Reshaping a nanobody against a predicted redox protein from Prochlorococcus

The starting design was a 125-residue nanobody, modelled against the helical face of a predicted redox protein from Prochlorococcus. All structures and effects on binding described here came from computation, not experiment. Residues are numbered sequentially along each chain, without an antibody numbering scheme.

Target sequence: MIKSIDLRGTPCPINFVRCRLELEKLNDEQILQIDLDRGEPEEMVLSGLKDEGHNIQIILEEKDWIRLRIISNARD

Starting nanobody: QVQLQESGGGTVQPGGSLKLSCSAAPEIVEIADLIGWFRQAPGQEREFVAGIFRRGGSTYYADSVKGRFTISRDNAMNAVYLQMNSVKAEDTAVYYCAALYVVLDDDEPGEHFYWGQGTQVTVSS

Modelled complex:
Amino acid sequence: MIKSIDLRGTPCPINFVRCRLELEKLNDEQILQIDLDRGEPEEMVLSGLKDEGHNIQIILEEKDWIRLRIISNARD
Amino acid sequence: QVQLQESGGGTVQPGGSLKLSCSAAPEIVEIADLIGWFRQAPGQEREFVAGIFRRGGSTYYADSVKGRFTISRDNAMNAVYLQMNSVKAEDTAVYYCAALYVVLDDDEPGEHFYWGQGTQVTVSS
């Protein structure tokens, strides 16, 4: 099951914190999908998630925004 | 009672270094999702500088300070530090320690900031 959140227009660092908290709430069968503005939001969120070892798929690349799917590695 | 308190501000020459400290109350340390630093120059909006995430301790930086500033924490002292190196005139601002707590509620999500009083950093020849 895919949970989608739209973080376009959400400034850093709020966009990153929301993304991380949503990832922590997922169960093993859920995938988080996020929409982000290109530029600093894209770079900060991608960099942070990759540094923490999350798997990231790019689903859609548009001129001004990007759609990502993130599979959480967090387990209780 | 002050929940976040900054110290270490002052005047520094371009290219120099300065270390800021933030003392955080225990209740802030326990609830905050991110603790870090913002800054505000006169006539400008407050901007994010650097932060450290509660779980895992990952650090994040604005592009303008990457490679020059380092954020760190000391959990035993409930303290967060900003080491400022290679400072530039553009770094002149009031620096605020901040804690961000985010409520995930599908109906009413919320972002709650806790702010220190601010400490002035002036980069001057």
């Amino acid at each position: 099951m895919i949970k989608s959140i739209d973080l376009r227009g959400t400034p850093c660092p709020i966009n990153f914190v929301r993304c991380r908290l949503e990832l922590e709430k997922l169960n093993d069968e859920q995938i988080l999908q996020i929409d982000l503005d290109r530029g600093e939001p894209e770079e900060m969120v991608l960099s942070g998630l990759k540094d923490e070892g999350h798997n990231i798929q790019i689903i859609l690349e548009e001129k001004d925004w990007i759609r990502l799917r993130i599979i959480s590695n967090a387990r209780d | 009672q002050v929940q976040l308190q900054e110290s270490g501000g002052g005047t520094v020459q371009p290219g120099g270094s300065l270390k800021l400290s933030c003392s955080a109350a225990p209740e802030i340390v326990e609830i905050a999702d991110l603790i870090g630093w913002f800054r505000q120059a006169p006539g400008q909006e407050r901007e994010f500088v650097a932060g450290i995430f509660r779980r895992g301790g990952s650090t994040y930086y604005a592009d303008s300070v990457k490679g020059r500033f380092t954020i760190s924490r000391d959990n035993a002292m409930n303290a967060v530090y900003l080491q400022m190196n290679s400072v530039k005139a553009e770094d002149t601002a009031v620096y605020y320690c901040a804690a961000l707590y985010v409520v995930l509620d599908d109906d009413e999500p919320g972002e709650h900031f806790y702010w220190g009083q601010g400490t002035q950093v002036t980069v001057s020849s």

The binder's Asp33 and Leu34 in CDR1, Phe53 in CDR2, and Leu100, Val102 and Leu104 in CDR3 covered a hydrophobic strip formed by the target's Pro13, Ile14, Val17 and Leu21. Framework residues Phe38 and Phe48 also met the target's Pro13. In CDR2, Arg55 formed a salt bridge with the target's Glu24, while Ser58 and Tyr60 hydrogen-bonded to its Glu52. This design served as the current lead until a variant outperformed it.

In round 1, L104F was predicted to weaken binding. The binder's Leu104 had nestled against the target's Leu21, Glu22 and Lys25, whereas phenylalanine reached only Leu21. A flat, rigid ring probably fitted this stretch of helix less well than a branched chain, and new contacts from the binder's Val102 and Glu111 to the target's Arg18 did not compensate.

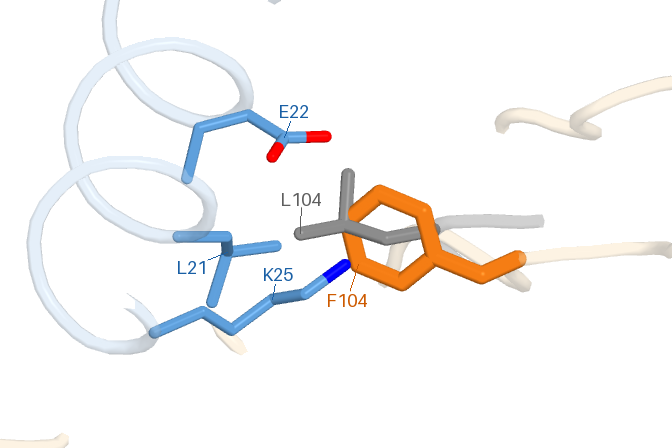
L104F beside the target's Leu21, Glu22 and Lys25, with the old side chain gray, the new one orange and target residues blue. Dashes in these pictures mark polar contacts in a single prediction; a bond that most other predictions lack is treated as absent in the text.

In round 2, D33N, L34N and L100P made the modelled binder far less sticky. No reliable pose emerged. Both leucines had rested on the target's Pro13 and Val17, so a polar amide and a backbone-constraining proline may have disrupted the hydrophobic center, though their effects could not be separated.

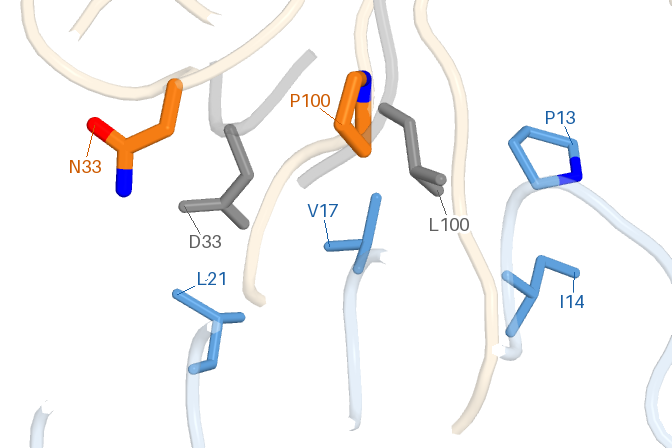
L100P and D33N, overlaid on the earlier pose, with the target's Pro13, Ile14, Val17 and Leu21.

The round 3 variant, with D33N, E111D and F113Y, appeared to be a weaker binder in the model. Asn33 kept the target's Val17 but lost Leu21. Both CDR3 replacements still touched the target's Ile14, and Asp111 added a salt bridge to its Arg18. An extra ion pair was therefore no guarantee of a predicted gain.

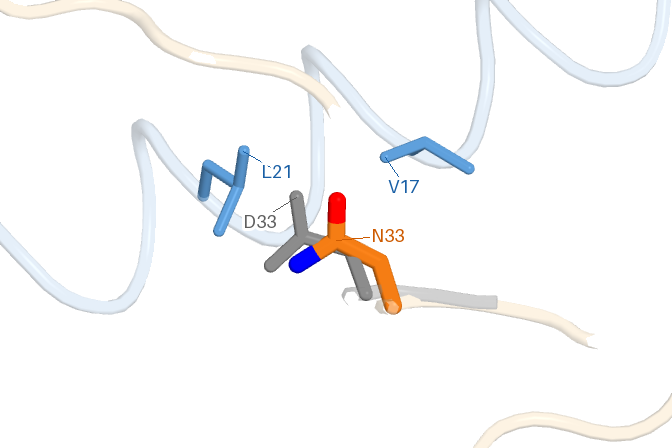
D33N with the target's Val17 and Leu21.

I would call round 4, combining F53Q, S58Y and Y60L, about neutral for predicted binding. Gln53 traded the target's Val17 and Arg20 for Phe16, while Leu60 lay against Phe16 and Met44 without the old hydrogen bond to Glu52. Tyr58 spread across the target's Phe16, Gly48, Asp51 and Glu52, hydrogen-bonding to Asp51. The new tyrosine may have stood in for the lost one, but the current lead stayed.

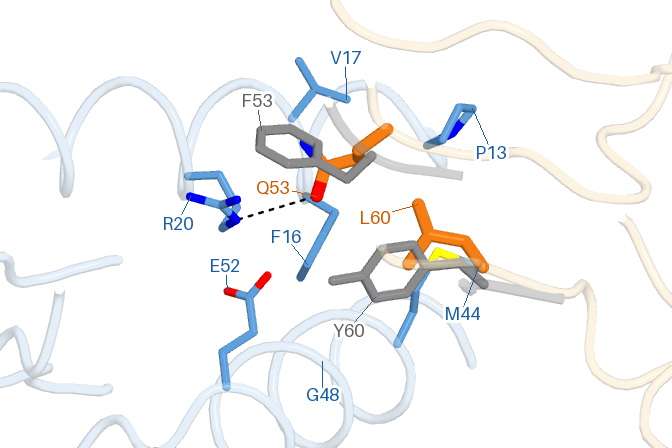
Y60L and F53Q among target residues including Phe16, Val17, Arg20, Met44 and Glu52.

Predicted binding fell in round 5, after R55G, S58K, Y60L and E111D. Gly55 gave up the salt bridge to the target's Glu24, and neither Lys58 nor Leu60 retained a hydrogen bond to its Glu52. Asp111 stayed on the target's Ile14. Stripping these polar links from CDR2 was a plausible cause.

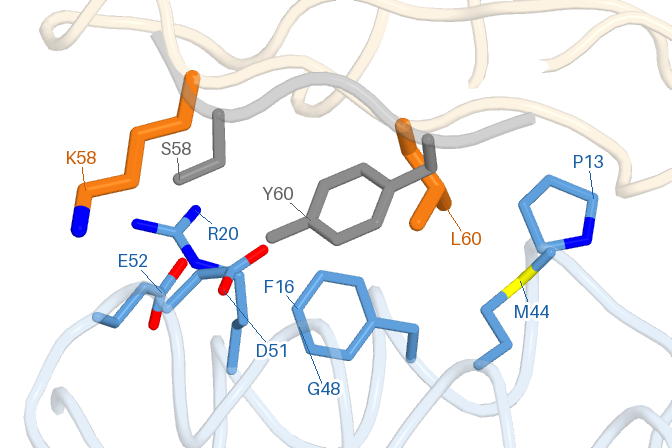
Y60L and S58K near target residues including Phe16, Met44, Gly48, Asp51 and Glu52.

In round 6, D33E weakened computed binding. Glutamate still lay against the target's Val17 and Leu21, but its extra methylene brought a negative charge near the target's Glu24, suggesting repulsion. The binder's Phe38 also lost touch with the target's Pro13.

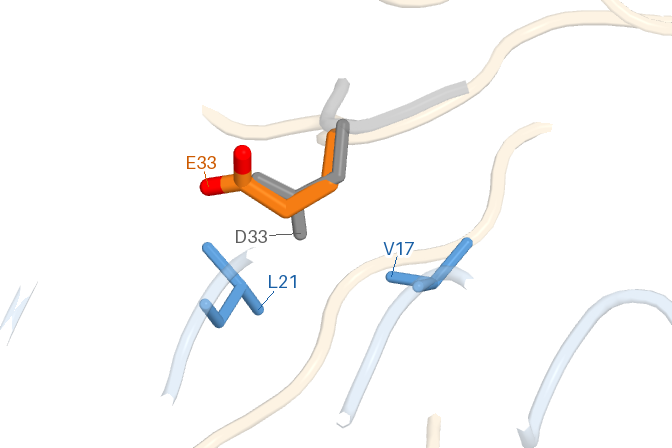
D33E against the target's Val17 and Leu21.

Round 7 brought D33L, L100Q and F113Y, which left the binder far less sticky in the prediction. The model could not settle on a pose. Leu100 had covered the target's Pro13, Ile14 and Val17, an unpromising setting for glutamine's polar amide, although the other replacements could have contributed.

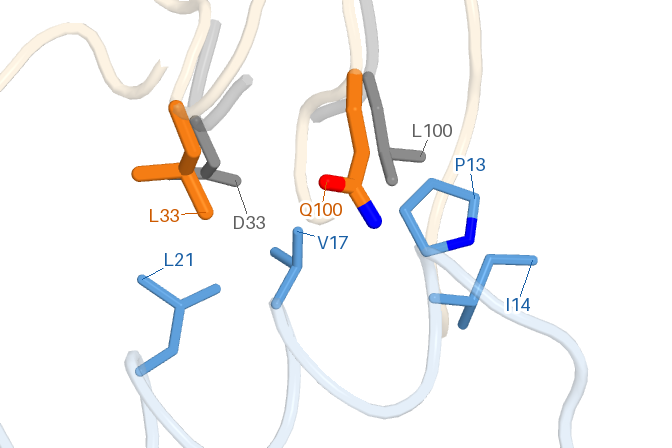
L100Q and D33L, superimposed on the earlier pose, with the target's Pro13, Ile14, Val17 and Leu21.

The D33N variant of round 8 seemed about the same as the current lead in modelled binding, and was not kept. Asparagine preserved the contacts with the target's Val17 and Leu21, while the binder's Lys66 picked up Ser47 and Asp51 on the target. The charge at position 33 looked dispensable, which suggested that the losses in rounds 2 and 3 involved the accompanying replacements.

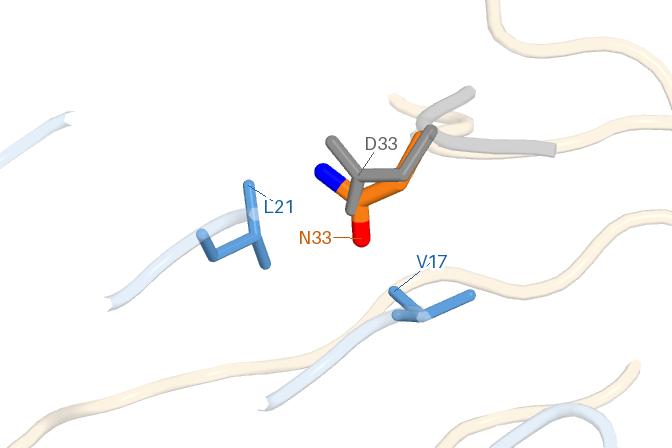
D33N alongside the target's Val17 and Leu21.

I would count Y101R, in round 9, as a predicted winner. Neither tyrosine nor arginine at this CDR3 position made lasting contact with the target, so the contacts did not explain the gain. The variant became the current lead.

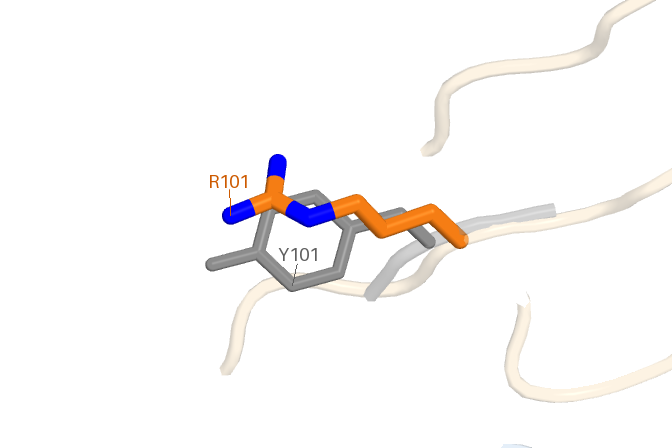
Y101R, with no target residue near enough to draw.

After D33V, F53K and L104Y in round 10, predicted binding dropped sharply. No dependable pose remained. The binder's Phe53 had lain against the target's Val17, Arg20 and Leu21, where lysine would put one positive charge near another. Tyr104 also brought back a ring like that of round 1, but neither explanation was tested separately.

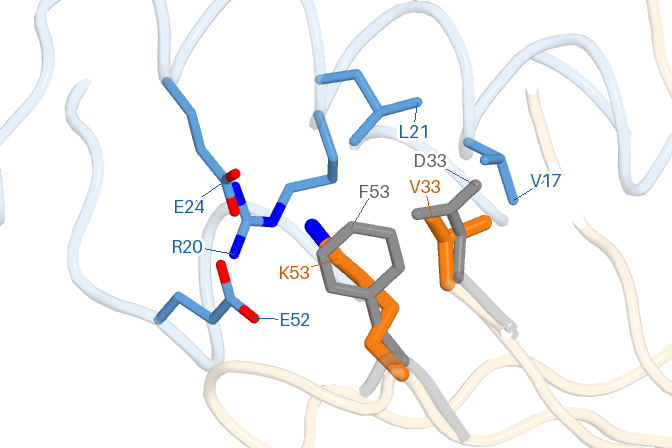
F53K and D33V, placed on the earlier pose, with the target's Val17, Arg20, Leu21, Glu24 and Glu52.

In round 11, D33T, S58G, P109L and F113Y strengthened predicted binding, and all were carried forward. Leu109 leaned on the target's Arg18, where proline had made no steady contact; the hydrocarbon stem of arginine can be a good partner for leucine. Thr33, Gly58 and Tyr113 only grazed the target, and position 58 lost its hydrogen bond to Glu52. The binder's Phe53 gained the target's Phe16, while Leu100 let go of Pro13 and Val17. The interface had shifted, and no single replacement could take the credit.

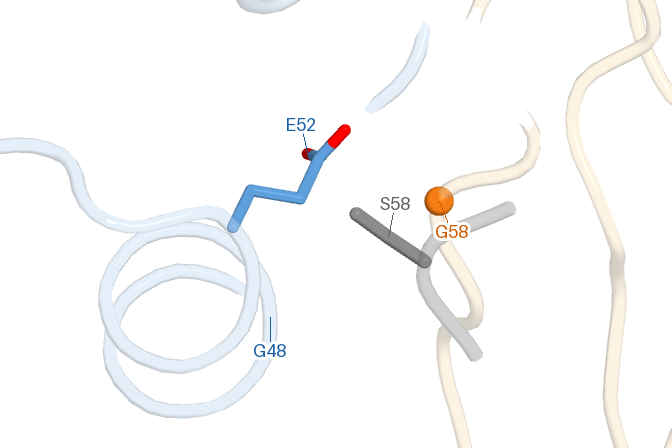
S58G near the target's Gly48 and Glu52.

Round 12, with L34V, G58I, L104R and Y113R, rendered the modelled binder much less sticky. It yielded no trustworthy pose. The binder's Leu34 had touched the target's Phe16, which the shorter valine might not reach. Leu104 had sat among the target's Arg18, Leu21, Glu22 and Lys25, where another arginine could have met repulsion from the two basic residues.

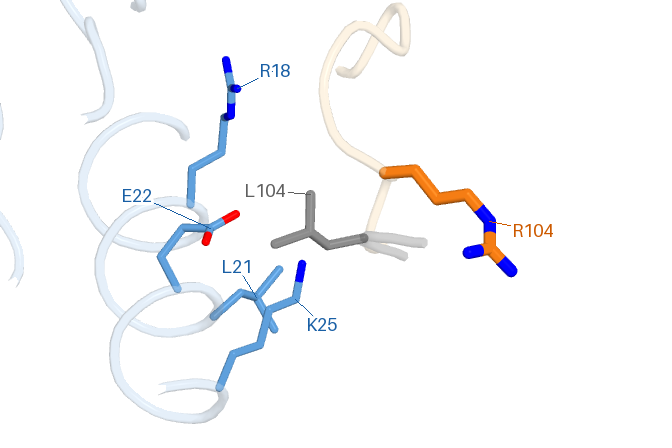
L104R with the target's Arg18, Leu21, Glu22 and Lys25.

The round 13 variant, carrying I35L, R54V and G110S, appeared to bind more strongly in the model and became the current lead. None of these positions held a steady target contact before or after. The binder's Leu34 did regain the target's Pro13, so the replacements may have acted indirectly by adjusting the loops.

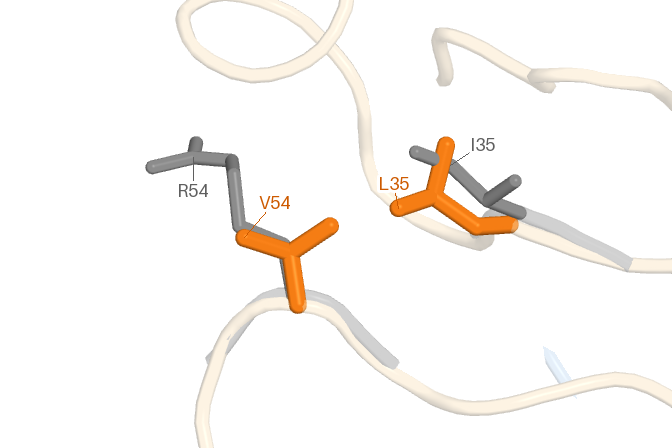
I35L and R54V, with no target residue within drawing range.

I would rate F53M, D107L and L109Y, in round 14, a loss for predicted binding. Met53 kept only the target's Arg20, whereas phenylalanine had also covered Phe16 and Val17. Leu107 abandoned a salt bridge to the target's Lys3, though it also removed a like charge near Glu22. Tyr109 remained on the target's Arg18. Thinner packing and the missing ion pair were both plausible causes.

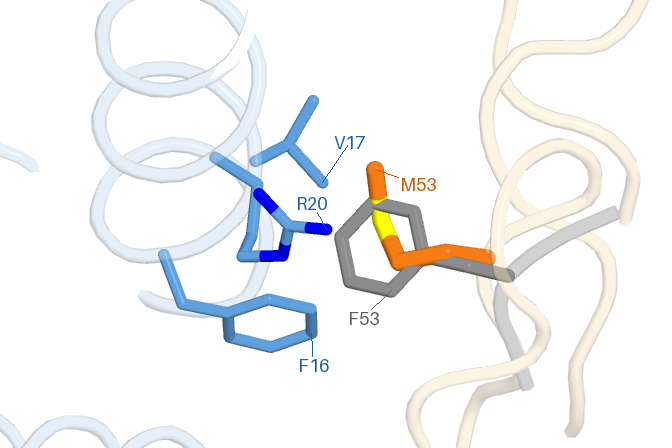
F53M with the target's Phe16, Val17 and Arg20.

Computed binding was greatly reduced by L100E in round 15. The binder's Leu100 had rested on the target's Ile14, and with glutamate the model found no convincing pose. This lone replacement suggested a high cost for pressing a charge against the hydrophobic strip.

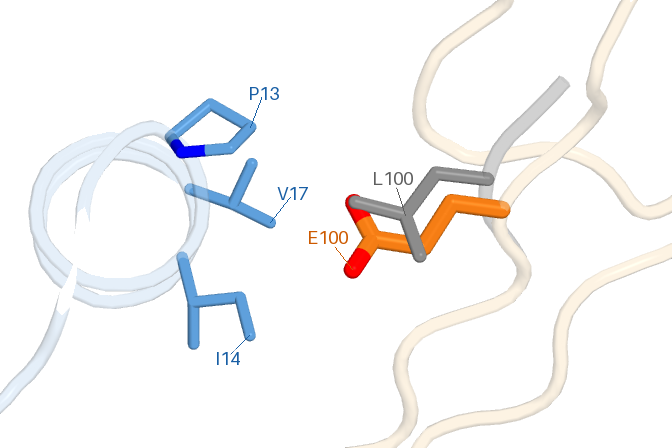
L100E near the target's Pro13, Ile14 and Val17.

In round 16, T33V, R55L and L100Y greatly weakened predicted binding. The pose became too uncertain to read contacts from. Leucine could not reproduce Arg55's salt bridge to the target's Glu24, and tyrosine may have been too bulky beside its Ile14. Thr33 had only brushed the target, leaving valine's role unclear.

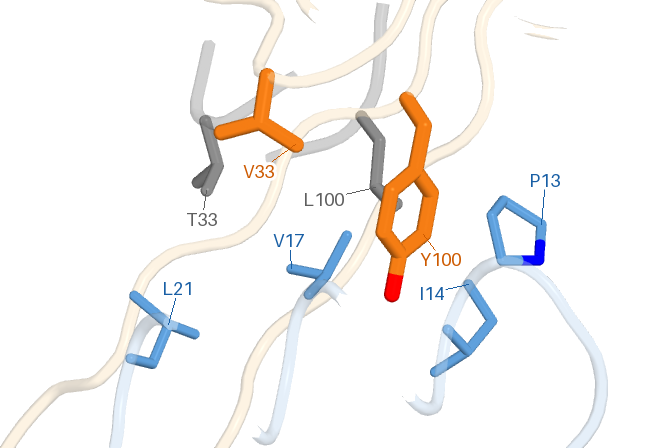
L100Y and T33V with the target's Pro13, Ile14, Val17 and Leu21.

Round 17 introduced Y60G, which made the binder less sticky in the model. Tyrosine had covered the target's Phe16 and Gly48 and hydrogen-bonded to Glu52, while glycine scarcely reached Phe16. The binder's Leu34 and Phe48 lost Phe16 too, and Lys66 lost its salt bridge to the target's Asp51. The ring thus seemed to support neighboring contacts as well as its own.

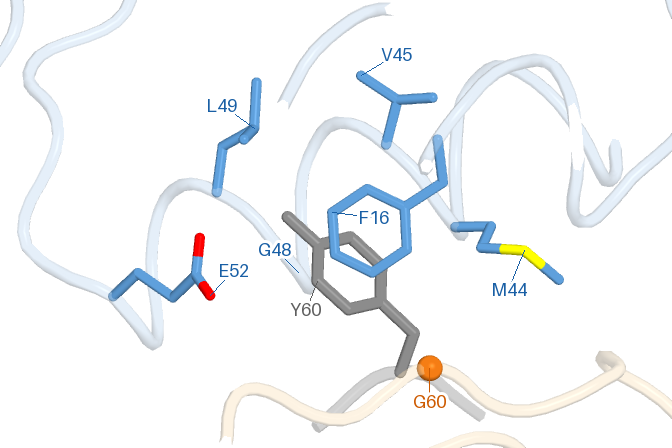
Y60G among the target's Phe16, Met44, Val45, Gly48, Leu49 and Glu52.

The round 18 variant, with G56H, V102L and L109F, looked like a far weaker binder by prediction. His56 added a hydrogen bond to the target's Glu52, Leu102 exchanged Leu21 for Ile14, and Phe109 extended from Arg18 onto Ile14 and Leu21. Meanwhile, the binder's Leu34 and Phe48 lost the target's Phe16, and Phe38 lost Pro13. The larger side chains may have won local contacts by nudging the binder out of its seat.

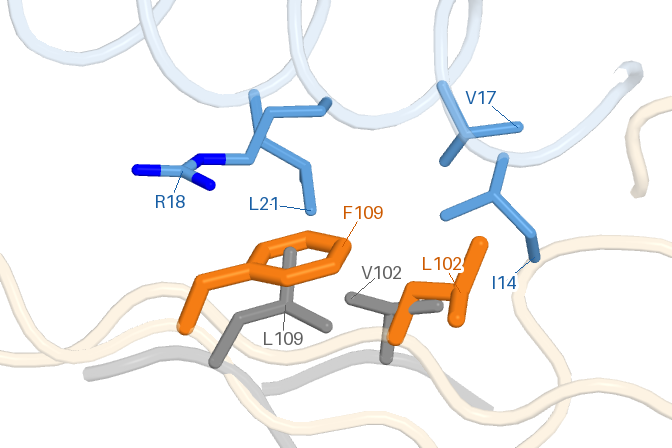
V102L and L109F with the target's Ile14, Val17, Arg18 and Leu21.

The best design overall came from round 13 and carried D33T, I35L, R54V, S58G, Y101R, P109L, G110S and F113Y. It had a confidently modelled interface and far better predicted binding than the start.

Final nanobody: QVQLQESGGGTVQPGGSLKLSCSAAPEIVEIATLLGWFRQAPGQEREFVAGIFVRGGGTYYADSVKGRFTISRDNAMNAVYLQMNSVKAEDTAVYYCAALRVVLDDDELSEHYYWGQGTQVTVSS

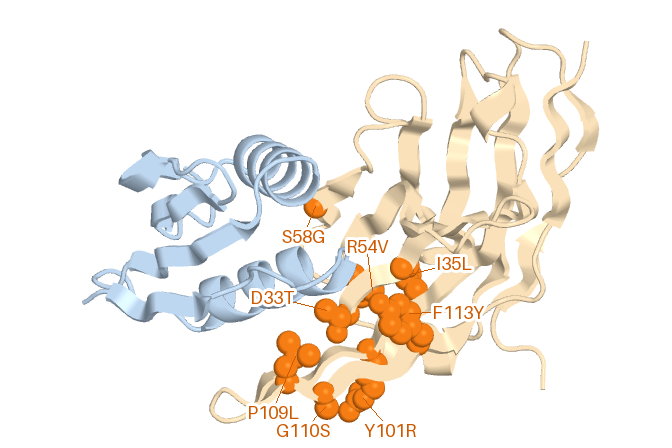
The final complex, with the target pale blue, the binder pale orange and side chains differing from the start as orange spheres.

For this target, the predictions favored hydrophobic cover over its Pro13, Ile14, Phe16, Val17 and Leu21, supplied by the binder's Leu34, Phe38, Phe48, Phe53, Leu100, Val102 and Leu104. Lone replacements gave the clearest guidance, favoring leucine over glutamate at 100, leucine over phenylalanine at 104, and tyrosine over glycine at 60, where it joined packing on the target's Phe16 to a hydrogen bond with Glu52.

Around that center, the favored design paired the binder's Arg55, Lys66 and Asp107 with the target's Glu24, Asp51 and Lys3, respectively, and set Leu109 against its Arg18, although none was tested alone. Positions away from the interface, notably Arg101, also mattered. The predictions argued against charge on the hydrophobic strip, a longer acid at 33 near the target's Glu24, and added bulk that gained peripheral contacts while loosening the hold on its Pro13 and Phe16.